A nanobody against a bacterial DUF1330 domain

The surface this nanobody covers on its target, a bacterial DUF1330 domain-containing protein, is mostly helical. One part lies near the N-terminus and the other toward the C-terminus, and with their adjoining loops they present a mixture of hydrophobic, polar and acidic side chains. Every structure and binding effect described here is computed, not measured.

The target sequence is: MQVSNAVNPTQEQLQKFLASDFTGPVAMLNLLKFNTSAAYADGRETDLTGQQAYALYGQQMAPFVFSNGGKLLYSGSAEFTMLGEVEQLWDAVAIMEYPSKEAFVEIVAQPEVHKFAVHREAGLEGQLLIATSQNV

The starting nanobody is: EVQLVESGGGQVETGGSLRLSCQASGSTSGIVVMAWFRQRPGKEREFVATINKFTGRTTYGSSVKGRFTISRDNAKSTVYLQMNSLKPEDTAVYYCYAGQVGSQSWGQGTQVTVSS

Folding the sequences together gives this model.
Amino acid sequence: MQVSNAVNPTQEQLQKFLASDFTGPVAMLNLLKFNTSAAYADGRETDLTGQQAYALYGQQMAPFVFSNGGKLLYSGSAEFTMLGEVEQLWDAVAIMEYPSKEAFVEIVAQPEVHKFAVHREAGLEGQLLIATSQNV
Amino acid sequence: EVQLVESGGGQVETGGSLRLSCQASGSTSGIVVMAWFRQRPGKEREFVATINKFTGRTTYGSSVKGRFTISRDNAKSTVYLQMNSLKPEDTAVYYCYAGQVGSQSWGQGTQVTVSS
Repeated sequence: MQVSNAVNPTQEQLQKFLASDFTGPVAMLNLLKFNTSAAYADGRETDLTGQQAYALYGQQMAPFVFSNGGKLLYSGSAEFTMLGEVEQLWDAVAIMEYPSKEAFVEIVAQPEVHKFAVHREAGLEGQLLIATSQNV
Repeated sequence: EVQLVESGGGQVETGGSLRLSCQASGSTSGIVVMAWFRQRPGKEREFVATINKFTGRTTYGSSVKGRFTISRDNAKSTVYLQMNSLKPEDTAVYYCYAGQVGSQSWGQGTQVTVSS
């Protein structure tokens, strides 16, 4: 099984996701890998780590998601691969719930999110983002 | 890239109507939402209306709800804003917005002027 992190979905992934039969609330599993140092596209100087820059994004994004019907289900650090193997373990795990797959894409496409996203892009080396339906 | 071209702005008397259009071109298949924002003189850009490209769900700013209607024609990649019962406070530059995951586009704006 090959794993390849990315920063944004492809247009094909988005179209297939929206066309899928999945309905109801979506819990988005984030497996996050941070840059060692923050790397802003505008070239600004910074002492922030990648994780610290990503946290600036999270501090703005979380309240925005909450006001649009989402909620944070889980946030934690990835400490150890207890079973299985990956070449490099992700740094952090977060699970954010959205009211639906359509709500997710509508929320992340808002101008406010693009404004916050400069910090995400500076901090994030790459991630998996896995849509799940919550059973419990 | 997505390019947005607004049209339909102009001058109208209080109580009149205008219909704005915004045509999207380029890589439009990734657009998730289209919206209208406006900037009144001396004010910050403010939300007017949005439409979800896939579900057709609409949301309106409180100052325009009941007077303005956003609609879409997906085959033409076009969104419309029907503005009825116009008031002088609706005078603004109206901007079309197209949102995607990971990117966004703004139109250059179209002037709407509502005279007393």

Numbering is sequential along each chain, not by an antibody scheme. Mutations are always in the binder, and each candidate is built on and compared with the template, the best design so far.

Following Tyr97Arg, the binder is predicted to hold the target less tightly. In the template, this CDR3 tyrosine rests against the target's Pro111 and hydrogen bonds to the backbone of Ala109. The mutant has no reliable pose, but a flexible, charged chain is plausibly a poor substitute for a ring lying against proline.

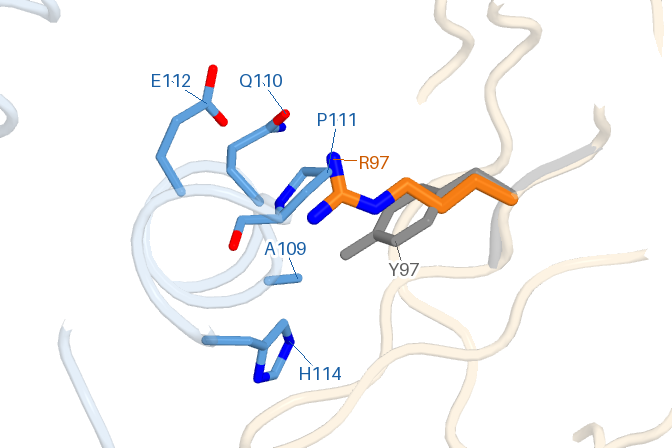
Tyr97Arg laid onto the template's pose near target Ala109 and Pro111, with the old side chain gray, the new one orange and target residues blue. Throughout, dashed lines are the polar contacts of just the one model drawn; the text goes by what most predictions agree on, which may be fewer bonds.

Computationally, the candidate carrying Tyr97Leu and Gly102His binds less well than the template. Leucine gives up the ring and hydroxyl, while histidine adds bulk where CDR3 only grazes the target's Asn8 and His114. The model cannot place this binder with confidence, and either mutation could be responsible.

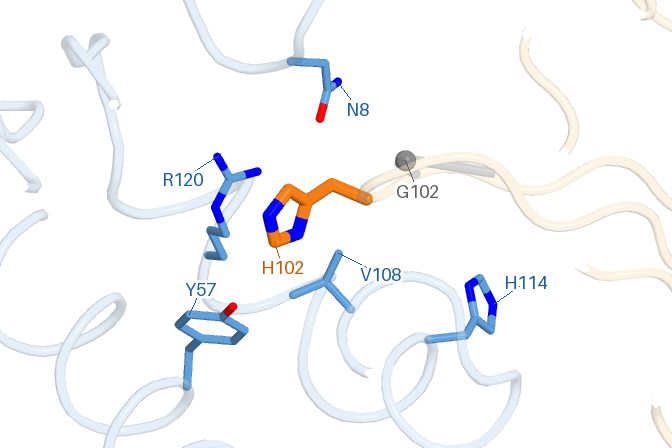
Gly102His with target Asn8, Val108 and His114.

The modeling suggests that Gln100Tyr with Ser103Phe loosens binding. Both original CDR3 residues hydrogen bond through their backbones to the target's His114. Two added rings might disturb that arrangement, though there is no trustworthy pose to check.

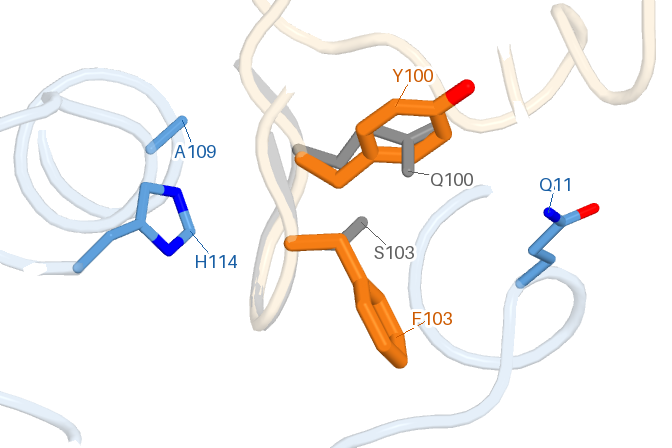
Gln100Tyr and Ser103Phe with target Gln11, Ala109 and His114.

Tyr97Arg with Ser103Thr is expected to weaken the complex. The pose is again uncertain. Since the arginine is unfavorable on its own, we learn little about the threonine.

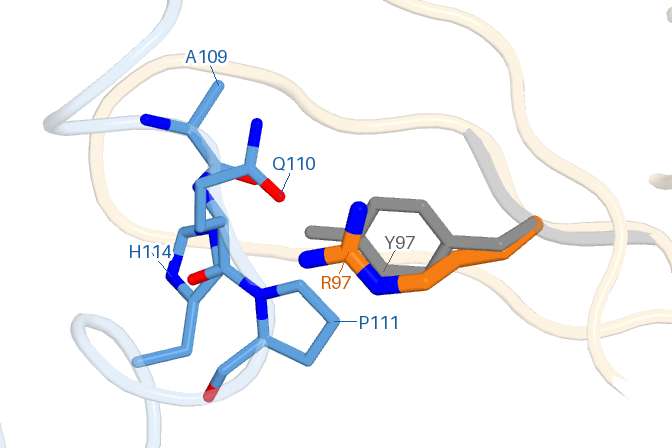
Tyr97Arg laid onto the template's pose near target Ala109, Pro111 and His114.

When Val32Ala is modeled, the complex is stabilized. This CDR1 position touches the target's Val105 with either side chain, and the binder's Phe54 now also reaches the target's Glu102. I infer that the smaller residue lets the neighboring loop settle closer. This candidate becomes the template.

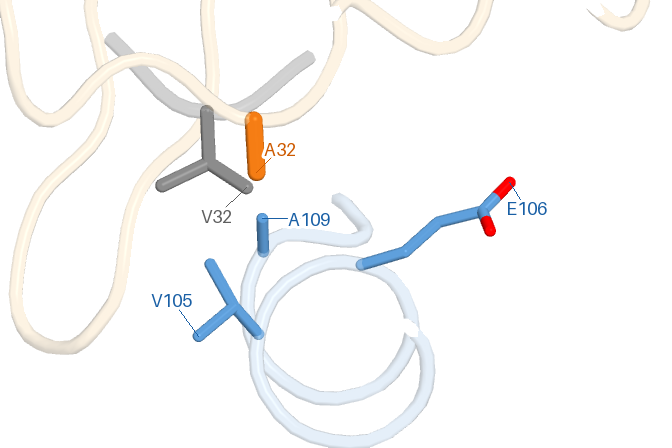
Val32Ala with target Val105, Glu106 and Ala109.

In the Ser103Tyr variant, predicted recognition of the target is about the same. The backbone bond to the target's His114 survives, and the tyrosine adds packing against Asn8, Pro9 and Leu14 and a hydrogen bond to the Pro9 backbone. The binder's Val101 also reaches the target's Phe104. Why these additions bring no gain is unclear, and the template keeps serine.

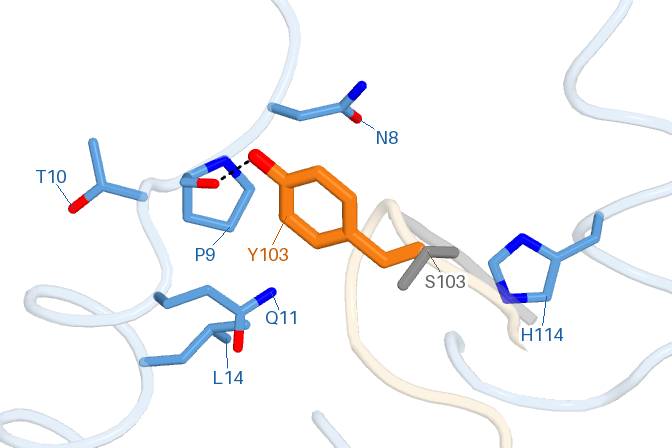
Ser103Tyr with target Asn8, Pro9, Leu14 and His114.

With Ser103Trp, the binder is predicted to bind less tightly. Tryptophan keeps the backbone bond to His114 but makes none of tyrosine's extra contacts. Meanwhile the binder's Phe54 loses the target's Glu102, and its Val101 loses the target's Val105. Since tyrosine is accommodated, the larger double ring may be what unseats the binder.

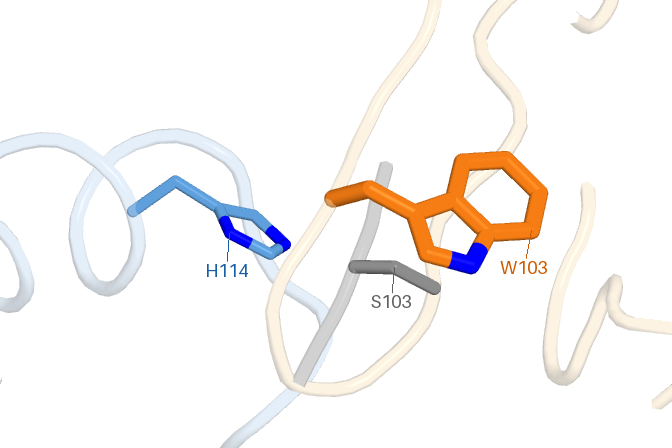
Ser103Trp with target His114.

The candidate carrying Asn52Asp and Gly99Leu compares very unfavorably with the template in the calculations. Asn52, in CDR2, hydrogen bonds to the target's Glu106, so aspartate would set one carboxylate against another. Gly99 just brushes the target's Ala109 and may leave no room for leucine. With no dependable pose, both explanations remain conjecture.

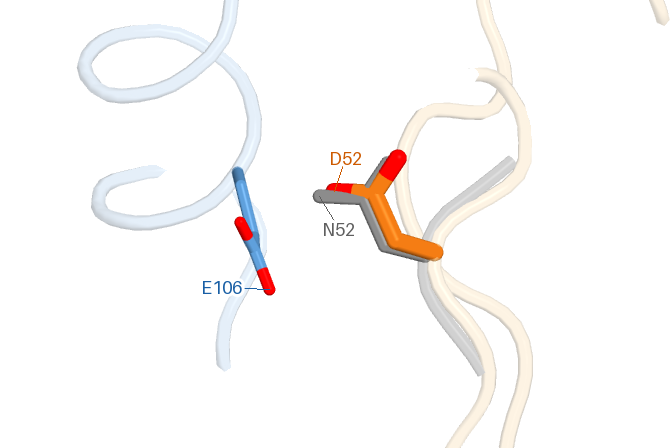
Asn52Asp laid onto the template's pose beside target Glu106.

The modeled complex suggests that Gln100Asn leaves binding essentially unchanged. The hydrogen bond to the target's His114 comes from the backbone, so shortening the amide side chain preserves it. The template stays as it is.

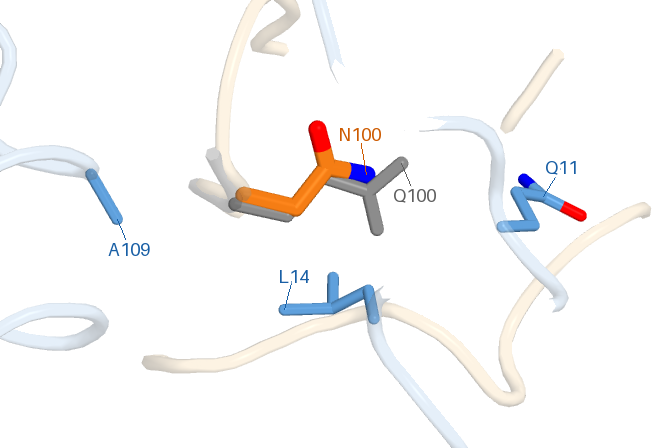
Gln100Asn with target Gln11, Leu14 and Ala109.

Ser29Gly with Gly99Asn is expected to weaken the complex greatly. The first removes a CDR1 hydroxyl that bonds to the target's Gln15, and the second puts a side chain beside its Ala109. No convincing pose emerges. Both candidates replacing Gly99 so far fare very badly, which casts suspicion on that change, although each carries another mutation.

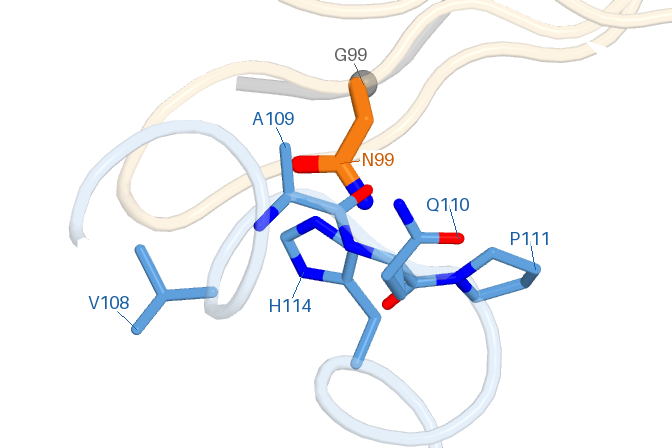
Gly99Asn laid onto the template's pose near target Val108, Ala109 and His114.

When Gln100Glu and Gln104Glu are modeled together, the complex is strongly stabilized. Glu100 keeps its backbone bond to the target's His114 and gains a hydrogen bond to Gln11, whose amide is a good donor for a carboxylate. Glu104 lies against His114, as the glutamine did. CDR2 changes too: Asn52 bonds to the target's Gln110, and the backbones of Phe54 and Thr55 bond to its Glu106. Tyr97 loses its bond to Ala109, so the binder appears to have reseated slightly. Both glutamates pass into the template.

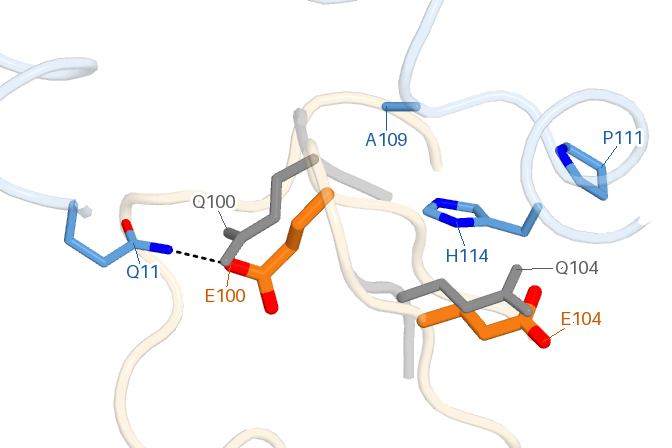
Gln100Glu and Gln104Glu with target Gln11, Pro111 and His114.

In the variant with Tyr97Leu and Ser103Gln, predicted recognition is far poorer. The template's Tyr97 still lies on the target's Pro111, and its Ser103 backbone still bonds to His114, but the mutant cannot be placed reliably. The mutations cannot be separated, though every candidate lacking Tyr97 has fallen short.

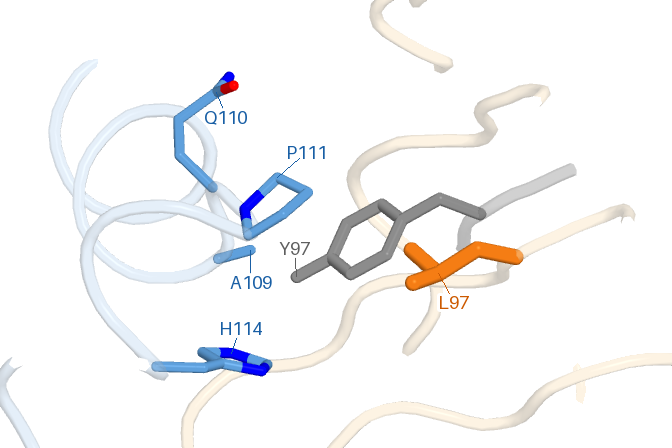
Tyr97Leu with target Ala109, Gln110 and Pro111.

Following Asn52His and Glu100Gln, the binder is predicted to grip less tightly. Histidine reproduces asparagine's contacts with the target's Glu106 and Gln110. Glutamine keeps the backbone bond to His114 but loses Gln11, while Tyr97 regains its bond to Ala109. The lost Gln11 bond is the likelier cause, although a cost from histidine cannot be excluded.

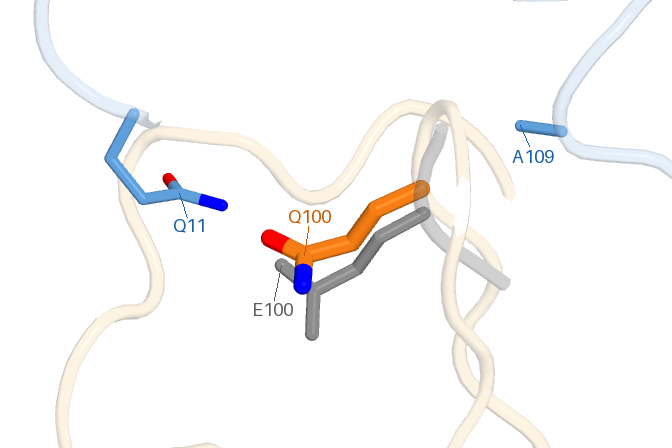
Glu100Gln with target Gln11 and Ala109.

Computationally, the binder carrying Glu104Asn binds far less well than the template. Asparagine still touches the target's His114, but across the interface Asn52 loses Gln110 and Phe54 loses its packing and backbone bond with Glu106. A new salt bridge from the binder's Arg57 to Glu106 and the restored Tyr97 bond to Ala109 do not compensate. Glutamate's reach, its charge beside the histidine, or both seem to support the whole pose.

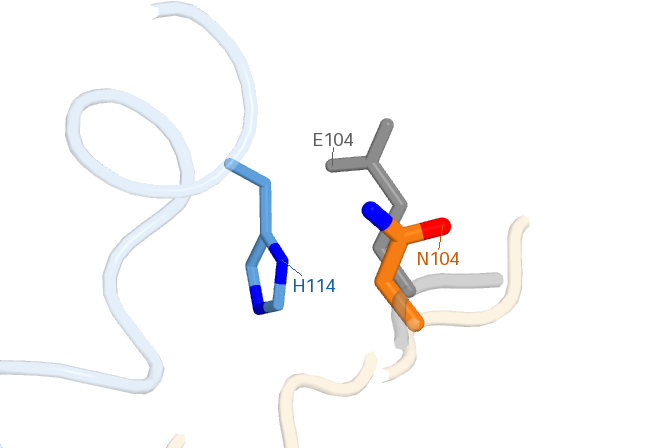
Glu104Asn with target His114.

The modeled complex suggests that Lys53Arg with Thr55Ser tightens binding. Arg53 remains peripheral, skimming the target's Leu18 as well as Glu106. Ser55 keeps both side-chain and backbone hydrogen bonds to Glu106 while shedding threonine's packing there. Between them, Phe54 gains contact with the target's Val105, while the binder's Arg57 loses a bond to the target's Asn68. Removing the methyl may let CDR2 sit closer, but neither mutation is tested alone. Both enter the template.

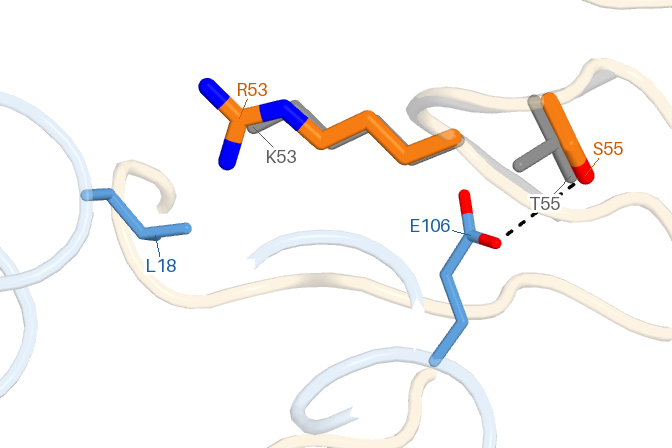
Thr55Ser and Lys53Arg with target Leu18 and Glu106.

Ser27Asp is expected to leave the complex about as stable as before. The CDR1 serine hardly reaches the target's Gln11, whereas aspartate packs against it and hydrogen bonds to Gln15. At this edge of the interface, the cost of shedding water may cancel the benefit. Serine is retained.

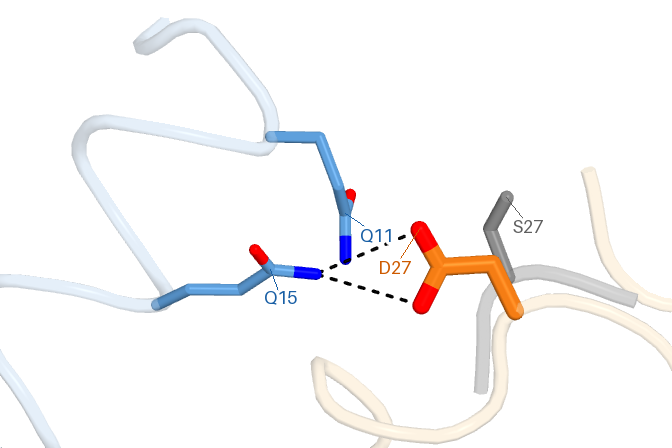
Ser27Asp with target Gln11 and Gln15.

When Phe54Leu and Ser55Tyr are modeled, the complex is destabilized. Leucine keeps the target's Glu102 and Glu106 but no longer reaches Leu18 or Val105. Tyrosine packs against and bonds to Glu102, giving up serine's side-chain bond to Glu106. The binder's Asn52 and Arg57 pick up bonds to Glu106 and Asn68, respectively. These polar gains probably cannot replace the lost hydrophobic contacts and hydroxyl bond, and the template stands.

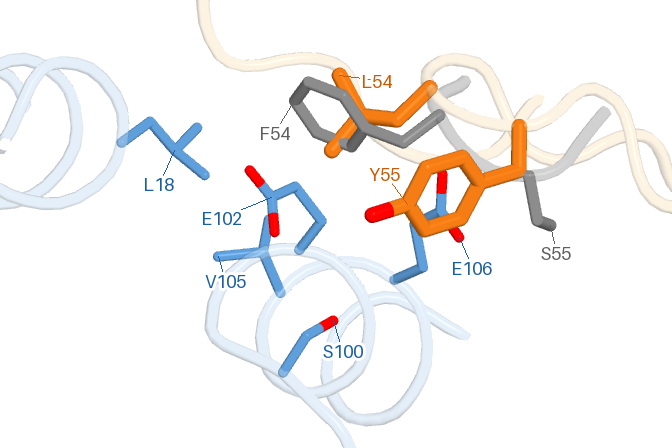
Phe54Leu and Ser55Tyr with target Leu18, Glu102, Val105 and Glu106.

The best design overall carries Val32Ala, Lys53Arg, Thr55Ser, Gln100Glu and Gln104Glu. It is predicted to bind far better than the starting nanobody, with a confidently modeled interface.

Its sequence is: EVQLVESGGGQVETGGSLRLSCQASGSTSGIAVMAWFRQRPGKEREFVATINRFSGRTTYGSSVKGRFTISRDNAKSTVYLQMNSLKPEDTAVYYCYAGEVGSESWGQGTQVTVSS

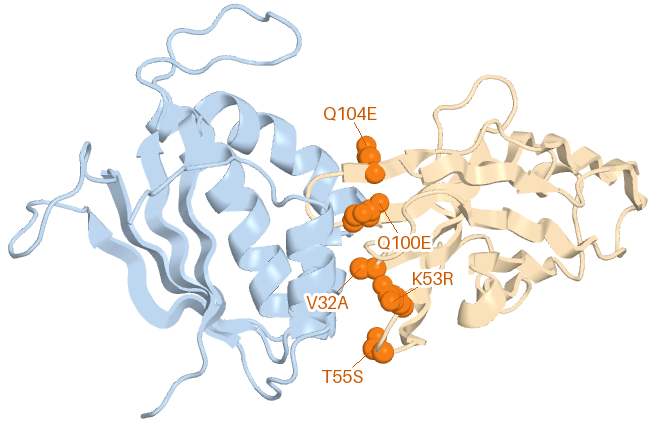
The final complex, with the target pale blue, the binder pale orange and side chains that differ from the start as orange spheres.

For this target, the predictions favor a hydrophobic center held between polar anchors. The binder's Val101, never varied here, covers the target's Pro9, Leu14, Val105 and Val108. An aromatic ring at binder position 54 spans Leu18 and Val105, while Tyr97 and the framework's Phe37 lie against Pro111. Around them, the models prefer glutamate at 100 to meet Gln11 and at 104 beside His114, with the CDR3 backbone bonding to that histidine. They also favor alanine at 32, a small hydroxyl at 55 facing Glu106, and neutral hydrogen bonders at 29 and 52 for Gln15 and Gln110.

Single mutations argue against arginine at 97, tryptophan at 103 and asparagine at 104. Paired mutations argue, less firmly, against replacing the glycines at 99 and 102, shrinking Phe54, or putting an acid at 52 next to the target's Glu106. Extra contacts at the rim, as from Asp27 or Tyr103, bring no predicted gain, and the favored designs are those that keep CDR2 and CDR3 well seated together.